Side-chain replacements in a nanobody designed against archaeal cytidylate kinase

The target was an archaeal cytidylate kinase: MKITISGPPGSGTTTVAKIVAEKLGLKLISAGDVFRQLAAKKGMTVEEFSQYAEENPEIDRLIDQTQKEMAEKEKNVVVEGRLSGWFVKNADLKVWIFADPEVRYSRIAKREGKDLTVVRQETRLREEFEKRRYWKFYSIDIDNWTIYDLIINSGSFDAEGVVEIILKAVEVKKIKVDQK

The starting nanobody, numbered sequentially along its chain, was: DVQLVESGGGLVQPGGSLRLSCAASGRTFSTLSMGWFRQAPGKEREFVVAIDWDDITVDAVSLEGRFTISRDNAKNTVYLQINSLRPEDTAVYYCASKRGRYGGGGFLPSSMDYWGQGTLVTVSS

Predicted structure:
């Protein structure tokens, strides 16, 4: 069973992906896990690797490729990441979770202890740069939602509600855990 | 350890065009993200447009695509093309750079590592 969970920053994808993986007995591959694995592979702490990545443009593409490779090795997995629905072509369920931009900015500001005005500008610019990078290097229009089986507004449901909708979709589609 | 020098400012008529240059020295230019900011009289310095290592560009939404950034790595120079100039575009234009890709701190003035001294653009009839 392969499930992808994707969404813009502040949409709640990490929390939802964690709970879905736990309830279904699946491995979770998150963006944070990819980053930690790459840091370890380079013999660096996460902090050292973060500084290294800021000076080495190729690391963005290496992160994307590493997530793809990690997901390909697993039969029973939740893959959480912006591009996971595009990279995991054989996923049984592809989920996009969004919220209104102002809801997302508020969540990020609270989580990071930052001023909302700063977060709004930072997040808008980050999303625009990432969108253009995905198009330039992968010909992916991140705003094209047609690849997703399920699209959920996390401004309308709490994290448990979003999880229940996803679990119901798994049941309705009769998706089974693959035997090892 | 980066020095930035802007040039090309001056007086222009409304509807005209102007190209600003920013020459960089002191570090490998291709490893910097570059941006243009402006400060009108009595106003805060504001973001105009940026270019990252991969030549990905982003501009301020309010500028309606009239401002285009480009760069020439062989000359260690970044350019700002300003089209359809309006009186409201009158400002001191600053070149700025930061190490790495657009990341933490964004392109807020406080997040930039290096600044030029600015070049004045005046738009009048």
């Amino acid at each position: 069973m392969k499930i992808t969970i994707s969404g813009p920053p502040g949409s709640g994808t990490t929390t939802v992906a964690k709970i879905v993986a736990e309830k279904l007995g699946l491995k979770l591959i998150s963006a944070g896990d990819v980053f930690r694995q790459l840091a370890a592979k380079k013999g660096m702490t996460v902090e050292e690797f973060s500084q290294y990545a800021e000076e080495n443009p190729e690391i963005d593409r290496l992160i994307d490729q590493t997530q793809k490779e990690m997901a390909e090795k697993e039969k029973n997995v939740v893959v959480e990441g912006r591009l996971s629905g595009w990279f995991v072509k054989n996923a049984d369920l592809k989920v996009w979770i969004f919220a209104d931009p102002e809801v997302r900015y508020s969540r990020i500001a609270k989580r990071e202890g930052k001023d909302l005005t700063v977060v709004r500008q930072e997040t808008r610019l980050r999303e625009e740069f990432e969108k253009r990078r995905y198009w330039k290097f992968y010909s992916i229009d991140i705003d094209n939602w047609t690849i997703y089986d399920l699209i959920i507004n996390s401004g309308s449901f709490d994290a448990e509600g979003v999880v229940e909708i996803i679990l119901k979709a798994v049941e309705v589609k009769k998706i089974k855990v693959d035997q090892k | 350890d980066v020095q930035l020098v802007e040039s090309g400012g001056g007086l222009v008529q409304p509807g005209g065009s102007l190209r600003l240059s920013c020459a960089a020295s002191g570090r490998t230019f291709s490893t910097l993200s570059m941006g243009w900011f402006r400060q009108a009289p009595g106003k805060e310095r504001e973001f105009v447009v940026a270019i990252d290592w991969d030549d990905i560009t982003v501009d301020a939404v309010s500028l309606e695509g009239r401002f285009t950034i480009s760069r020439d790595n062989a000359k260690n120079t970044v350019y700002l093309q300003i089209n359809s100039l309006r009186p409201e575009d009158t400002a001191v234009y600053y070149c700025a750079s930061k190490r790495g890709r657009y990341g933490g701190g964004g392109f807020l003035p406080s997040s930039m590592d290096y600044w030029g001294q600015g070049t004045l653009v005046t738009v009048s009839s």

Every structure described, and every gain, loss or lack of change, was estimated by computation rather than measured.

The first mutant combined D52L in the nanobody's CDR2 with Y102M in CDR3, and predicted binding was greatly reduced. Both original residues had rested against target F129, and the tyrosine had also contacted target E122, L125 and R126, with a hydrogen bond to the E122 backbone. The mutant could not be placed reliably on the target, and neither replacement could be singled out.

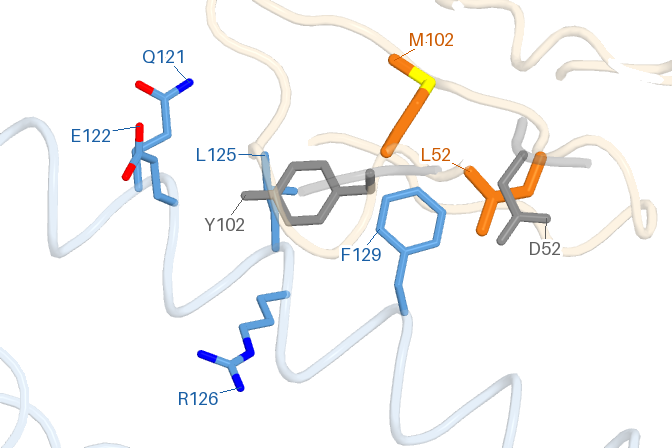
Y102M and D52L beside target E122, L125, R126 and F129, with old side chains gray, new ones orange and target residues blue. Only one of the repeated predictions is pictured each time, with dashes for its possible hydrogen bonds; the text counts only contacts that most of the models share.

W53I, in CDR2, left predicted binding essentially unchanged. Tryptophan had covered target E54 through P57, whereas isoleucine reached only E55 and P57. Nearby, binder D54 gained contact with target P57, and binder R101 traded its packing against target D60 for a backbone hydrogen bond with E54. The large ring thus appeared dispensable, although the starting design remained the incumbent.

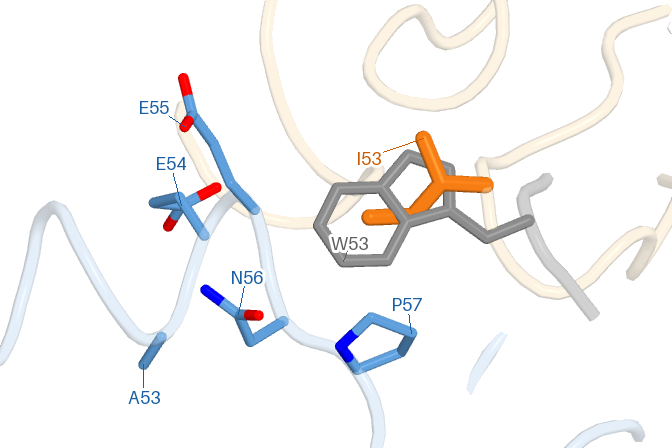
W53I beside target A53 through P57.

Pairing W53N with D54W reduced predicted binding. The asparagine touched target P57 and bonded to the E54 backbone, covering less surface than its predecessor. The new tryptophan lay against target P57, E58 and F137 but lacked the aspartate's salt bridge to target R61. Either replacement may have contributed.

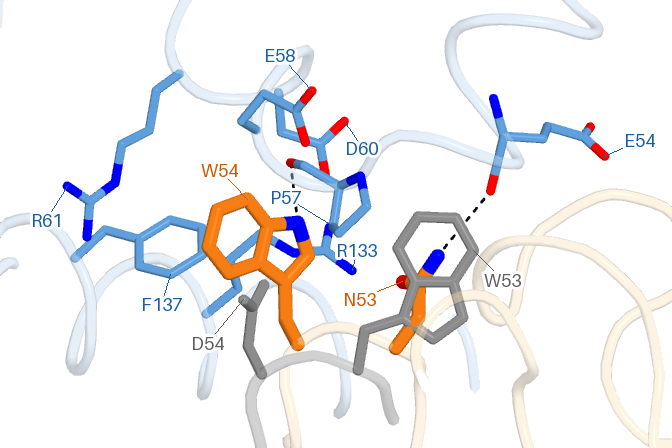
D54W and W53N near target E54, P57, E58, R61 and F137.

With W53E and V58W in CDR2 and G105R in CDR3, predicted binding was sharply reduced. No dependable complex emerged. Plausibly, the new glutamate was repelled by target E54 and E55, the tryptophan crowded target E128 and F129, or the arginine disturbed the glycine's backbone hydrogen bond to target E122.

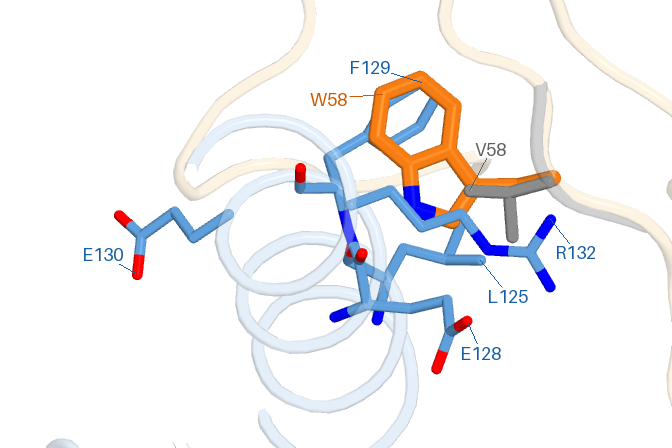
V58W, overlaid on the incumbent's pose, near target L125, E128, F129 and R132.

The adjacent CDR2 replacements D54R and D55V greatly reduced predicted binding and left the binding geometry uncertain. Binder D55 had only grazed target K136, but binder D54 had formed a salt bridge with target R61. Arginine there would presumably have turned that attraction into repulsion.

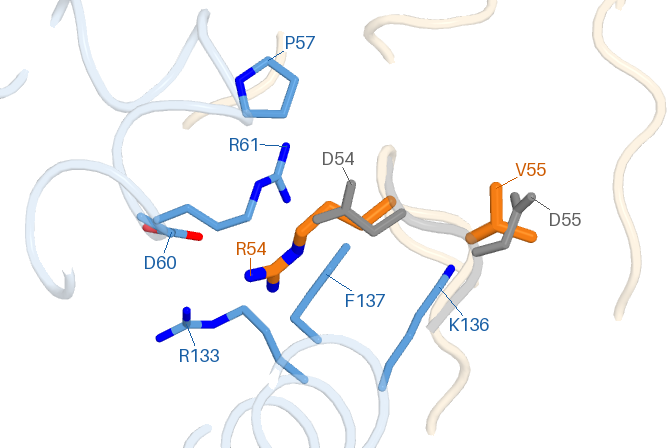
D54R and D55V, overlaid on the incumbent's pose, near target R61, K136 and F137.

A mutant carrying D52V, R101Y and Y102M showed much reduced predicted binding. Valine still touched target F129, but the new tyrosine replaced a salt bridge to target D60 with a hydrogen bond, and methionine reached only target R126. The nanobody also shifted, separating its W53 from target E54 and E55 and breaking the backbone bond from its D54 to target K136.

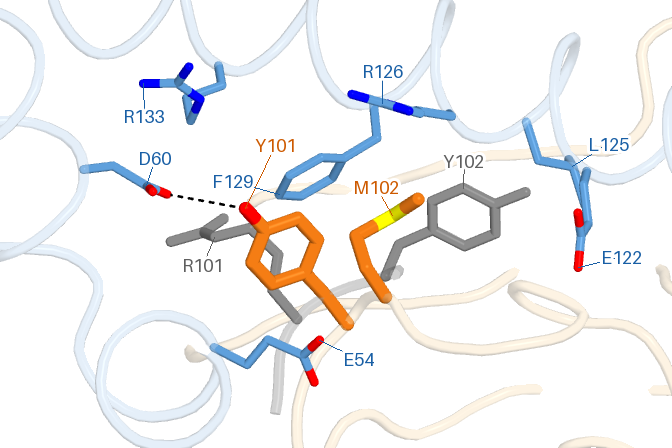
Y102M and R101Y near target E54, D60, R126 and F129.

T57S in CDR2, together with Y102R, improved predicted binding, and this mutant became the incumbent. Serine preserved the threonine's backbone hydrogen bond to target R132. Arginine gave up the tyrosine's contacts along the target helix from E122 to F129 and merely brushed target E54. A positive charge may have suited that acidic region, but the contacts did not explain the gain.

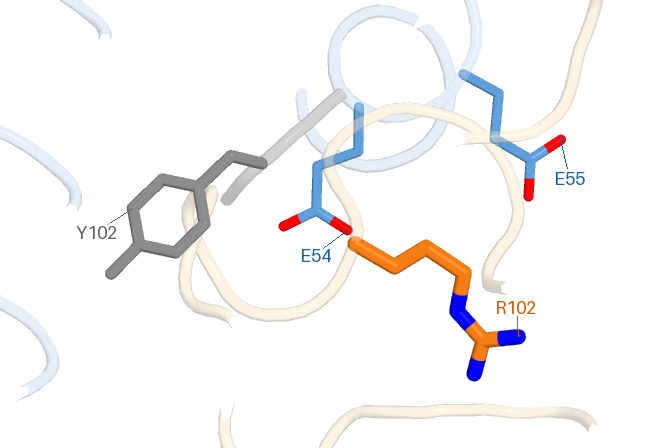
Y102R near target E54 and E55, with the earlier binder overlaid on the new pose.

Adding A50V, V58N and R102Q to this incumbent strongly reduced predicted binding, and no reliable arrangement was found. Binder A50 and R102 had made only marginal contacts, whereas V58 had sat against target E128 and F129. A polar asparagine may have been a poor partner for the phenylalanine ring, though its effect was not isolated.

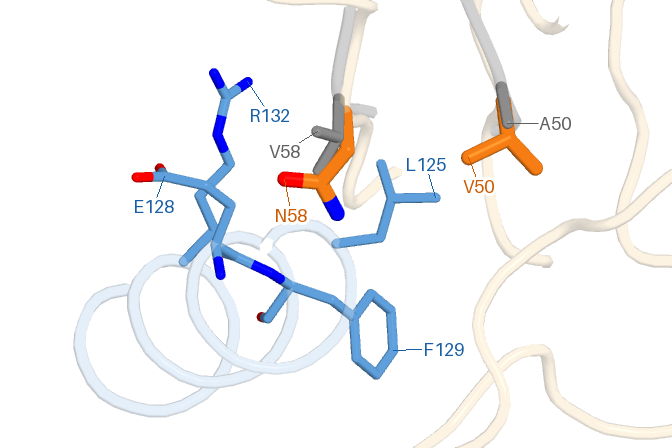
V58N and A50V near target L125, E128, F129 and R132.

When W53F accompanied D54W, predicted binding was about unchanged, and the incumbent was kept. Phenylalanine touched only target P57. Tryptophan lost the salt bridge to target R61 but lay against P57, D60, R133 and F137 and bonded to the P57 backbone. This broader contact may have offset the lost charge pair.

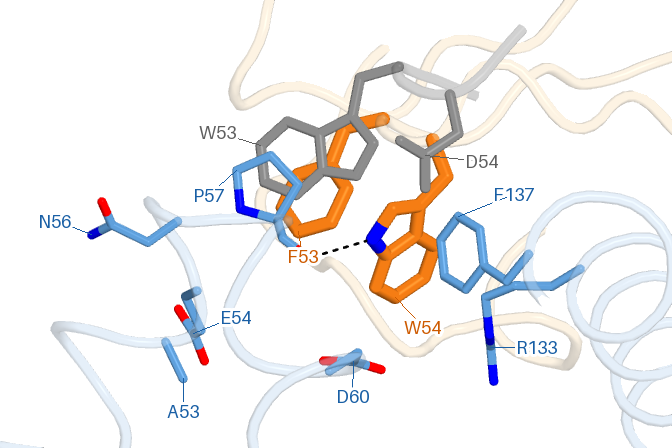
D54W and W53F near target P57, D60, R133 and F137.

The single replacement W53L improved predicted binding and was carried forward. Leucine kept the contacts with target E55 and P57 and shed those with E54 and N56. Meanwhile, binder D54 reached target P57, and the backbone of binder R102 bonded to target E54. The smaller side chain may have let both loops settle closer. Isoleucine had touched the same residues without benefit, so side-chain shape or the intervening replacements probably mattered.

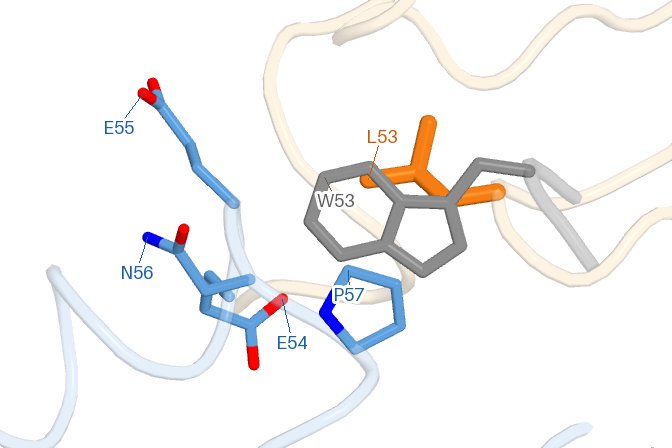
W53L beside target E54, E55, N56 and P57.

The CDR3 replacements R101H, S110K and S111D together improved predicted binding and gave the next incumbent. Binder R101 had paired with target D60 but also lay near the positive target R133. Histidine avoided that like-charge approach, hydrogen-bonded to target D60, touched P57 and added backbone bonding to E54. Binder R102 now supplied the salt bridge to target D60. Neither serine had made steady contact, whereas K110 paired with target E122 and D111 brought a like charge near it. Better overall charge matching was a plausible cause, but the contributions could not be separated.

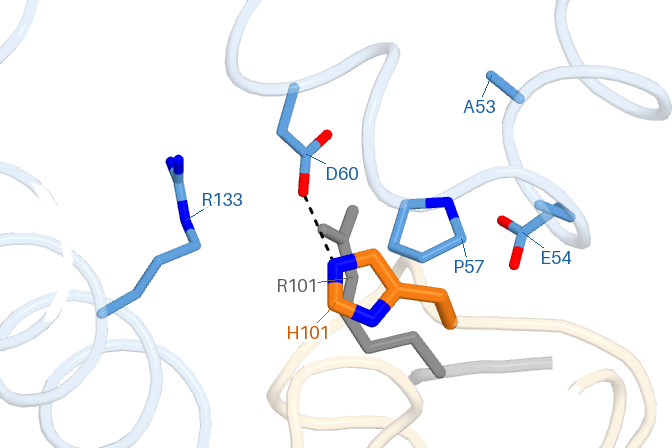
R101H among target A53, E54, P57, D60 and R133.

Introducing R102Y and D111S reduced predicted binding. Arginine had engaged target A53, E54 and D60, while tyrosine turned instead to target R126, F129 and R133. Serine removed the like charge near target E122, yet binder K110 lost its salt bridge there, and binder H101 lost a backbone bond to target E54. The aromatic contacts apparently did not make up for these polar losses.

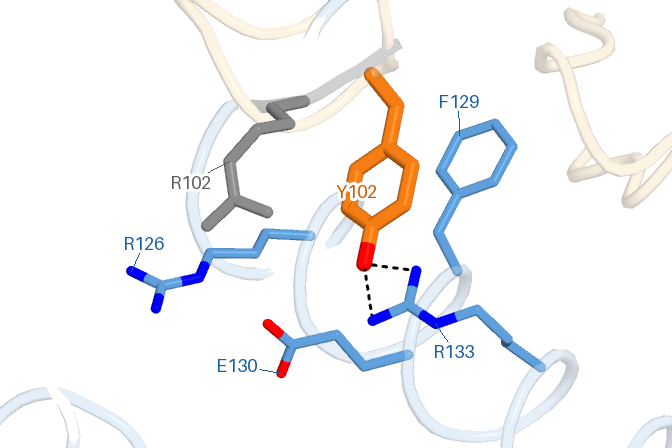
R102Y near target R126, F129 and R133, with the earlier binder overlaid on the new pose.

For I56K in CDR2 with G104I in CDR3, predicted binding was greatly reduced, and the complex could not be modelled with confidence. Binder I56 had nestled among target F129, R132, R133 and K136, where lysine would probably have been repelled. Binder G104 had no steady contact, but a branched residue could have strained the loop.

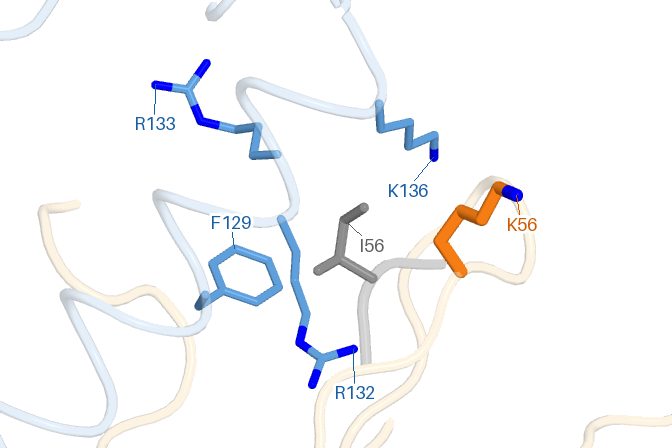
I56K among target F129, R132, R133 and K136.

Combining D55G, G100P and H101R also led to heavily reduced predicted binding. Binder positions 55 and 100 had little contact before or after, but arginine only skimmed target E54, forfeiting the histidine's interactions with E54, P57 and D60. Binder L53 left target E55, and binder R102 gained contact with target F35. Proline may have reshaped CDR3, since arginine at 101 had engaged the target in earlier designs.

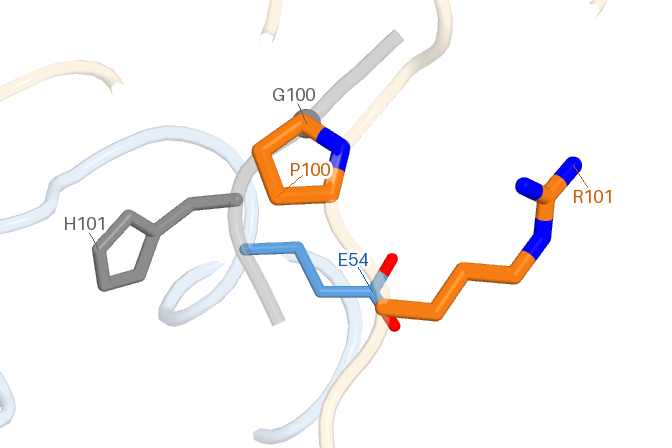
H101R and G100P near target E54, with the earlier binder overlaid on the new pose.

D52M alone reduced predicted binding. Methionine touched target F129 as aspartate had, but binder D54 lost its salt bridge to target R61. Because that bridge had been expendable in the W53F and D54W mutant, its loss may have signalled a wider disturbance of CDR2.

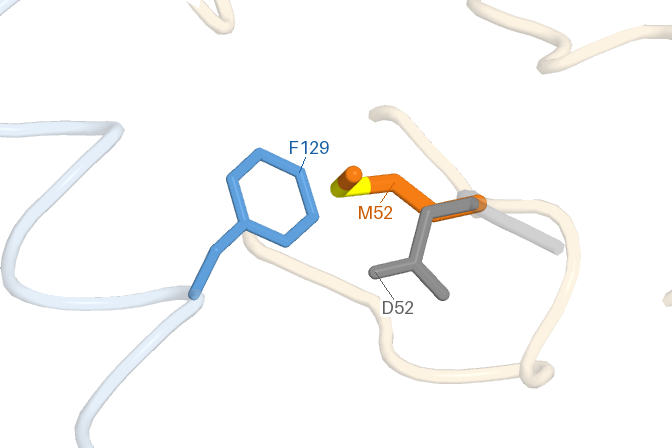
D52M beside target F129.

After the CDR3 replacement G100A, predicted binding was reduced. Glycine had lightly touched target E54 and E55, and alanine grazed only E54. However, binder H101 lost hydrogen bonds to target E54 and D60, and binder L53 lost contact with target E55. Even one added methyl group seemed to displace the neighbours.

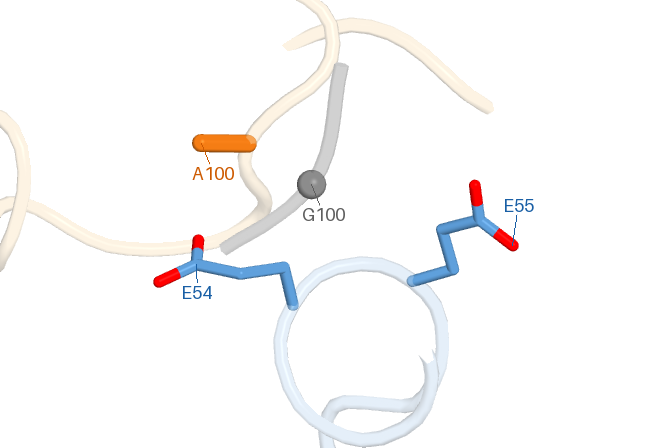
G100A beside target E54 and E55.

The best design overall carried W53L, T57S, R101H, Y102R, S110K and S111D. Its predicted binding was greatly improved over the start, and its interface was modelled with confidence. Its sequence was: DVQLVESGGGLVQPGGSLRLSCAASGRTFSTLSMGWFRQAPGKEREFVVAIDLDDISVDAVSLEGRFTISRDNAKNTVYLQINSLRPEDTAVYYCASKRGHRGGGGFLPKDMDYWGQGTLVTVSS

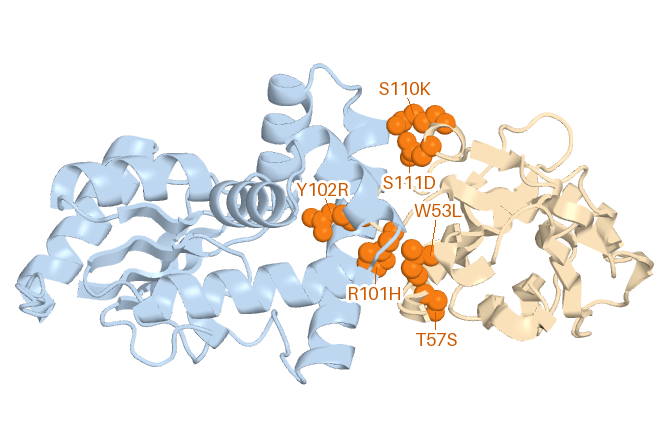
The final complex, with the target pale blue, the binder pale orange and side chains that differ from the start as orange spheres.

Overall, the predictions favored positive and hydrogen-bonding side chains facing the target's acidic residues. Binder H101 and R102 engaged target E54 and D60, binder R27 and R99 paired with target E55, and binder K110 paired with target E122. Leucine was preferred to tryptophan at binder position 53, against target E55 and P57. Along the target helix from V118 to F137, the nonpolar binder residues F47, I56, V58, F107 and L108 supplied much of the packing, especially around target F129, though none was varied alone. Backbone bonds from binder D54 and S57 reached target K136 and R132, respectively.

The predictions also favored keeping binder D52 and G100, probably for loop shape, and either the salt-bridging aspartate at 54 or a residue with compensating contacts. Positive charge at binder 54 or 56, negative charge at 53, and a bulky or polar residue at 58 appeared best avoided, although that evidence came only from mutants with several replacements.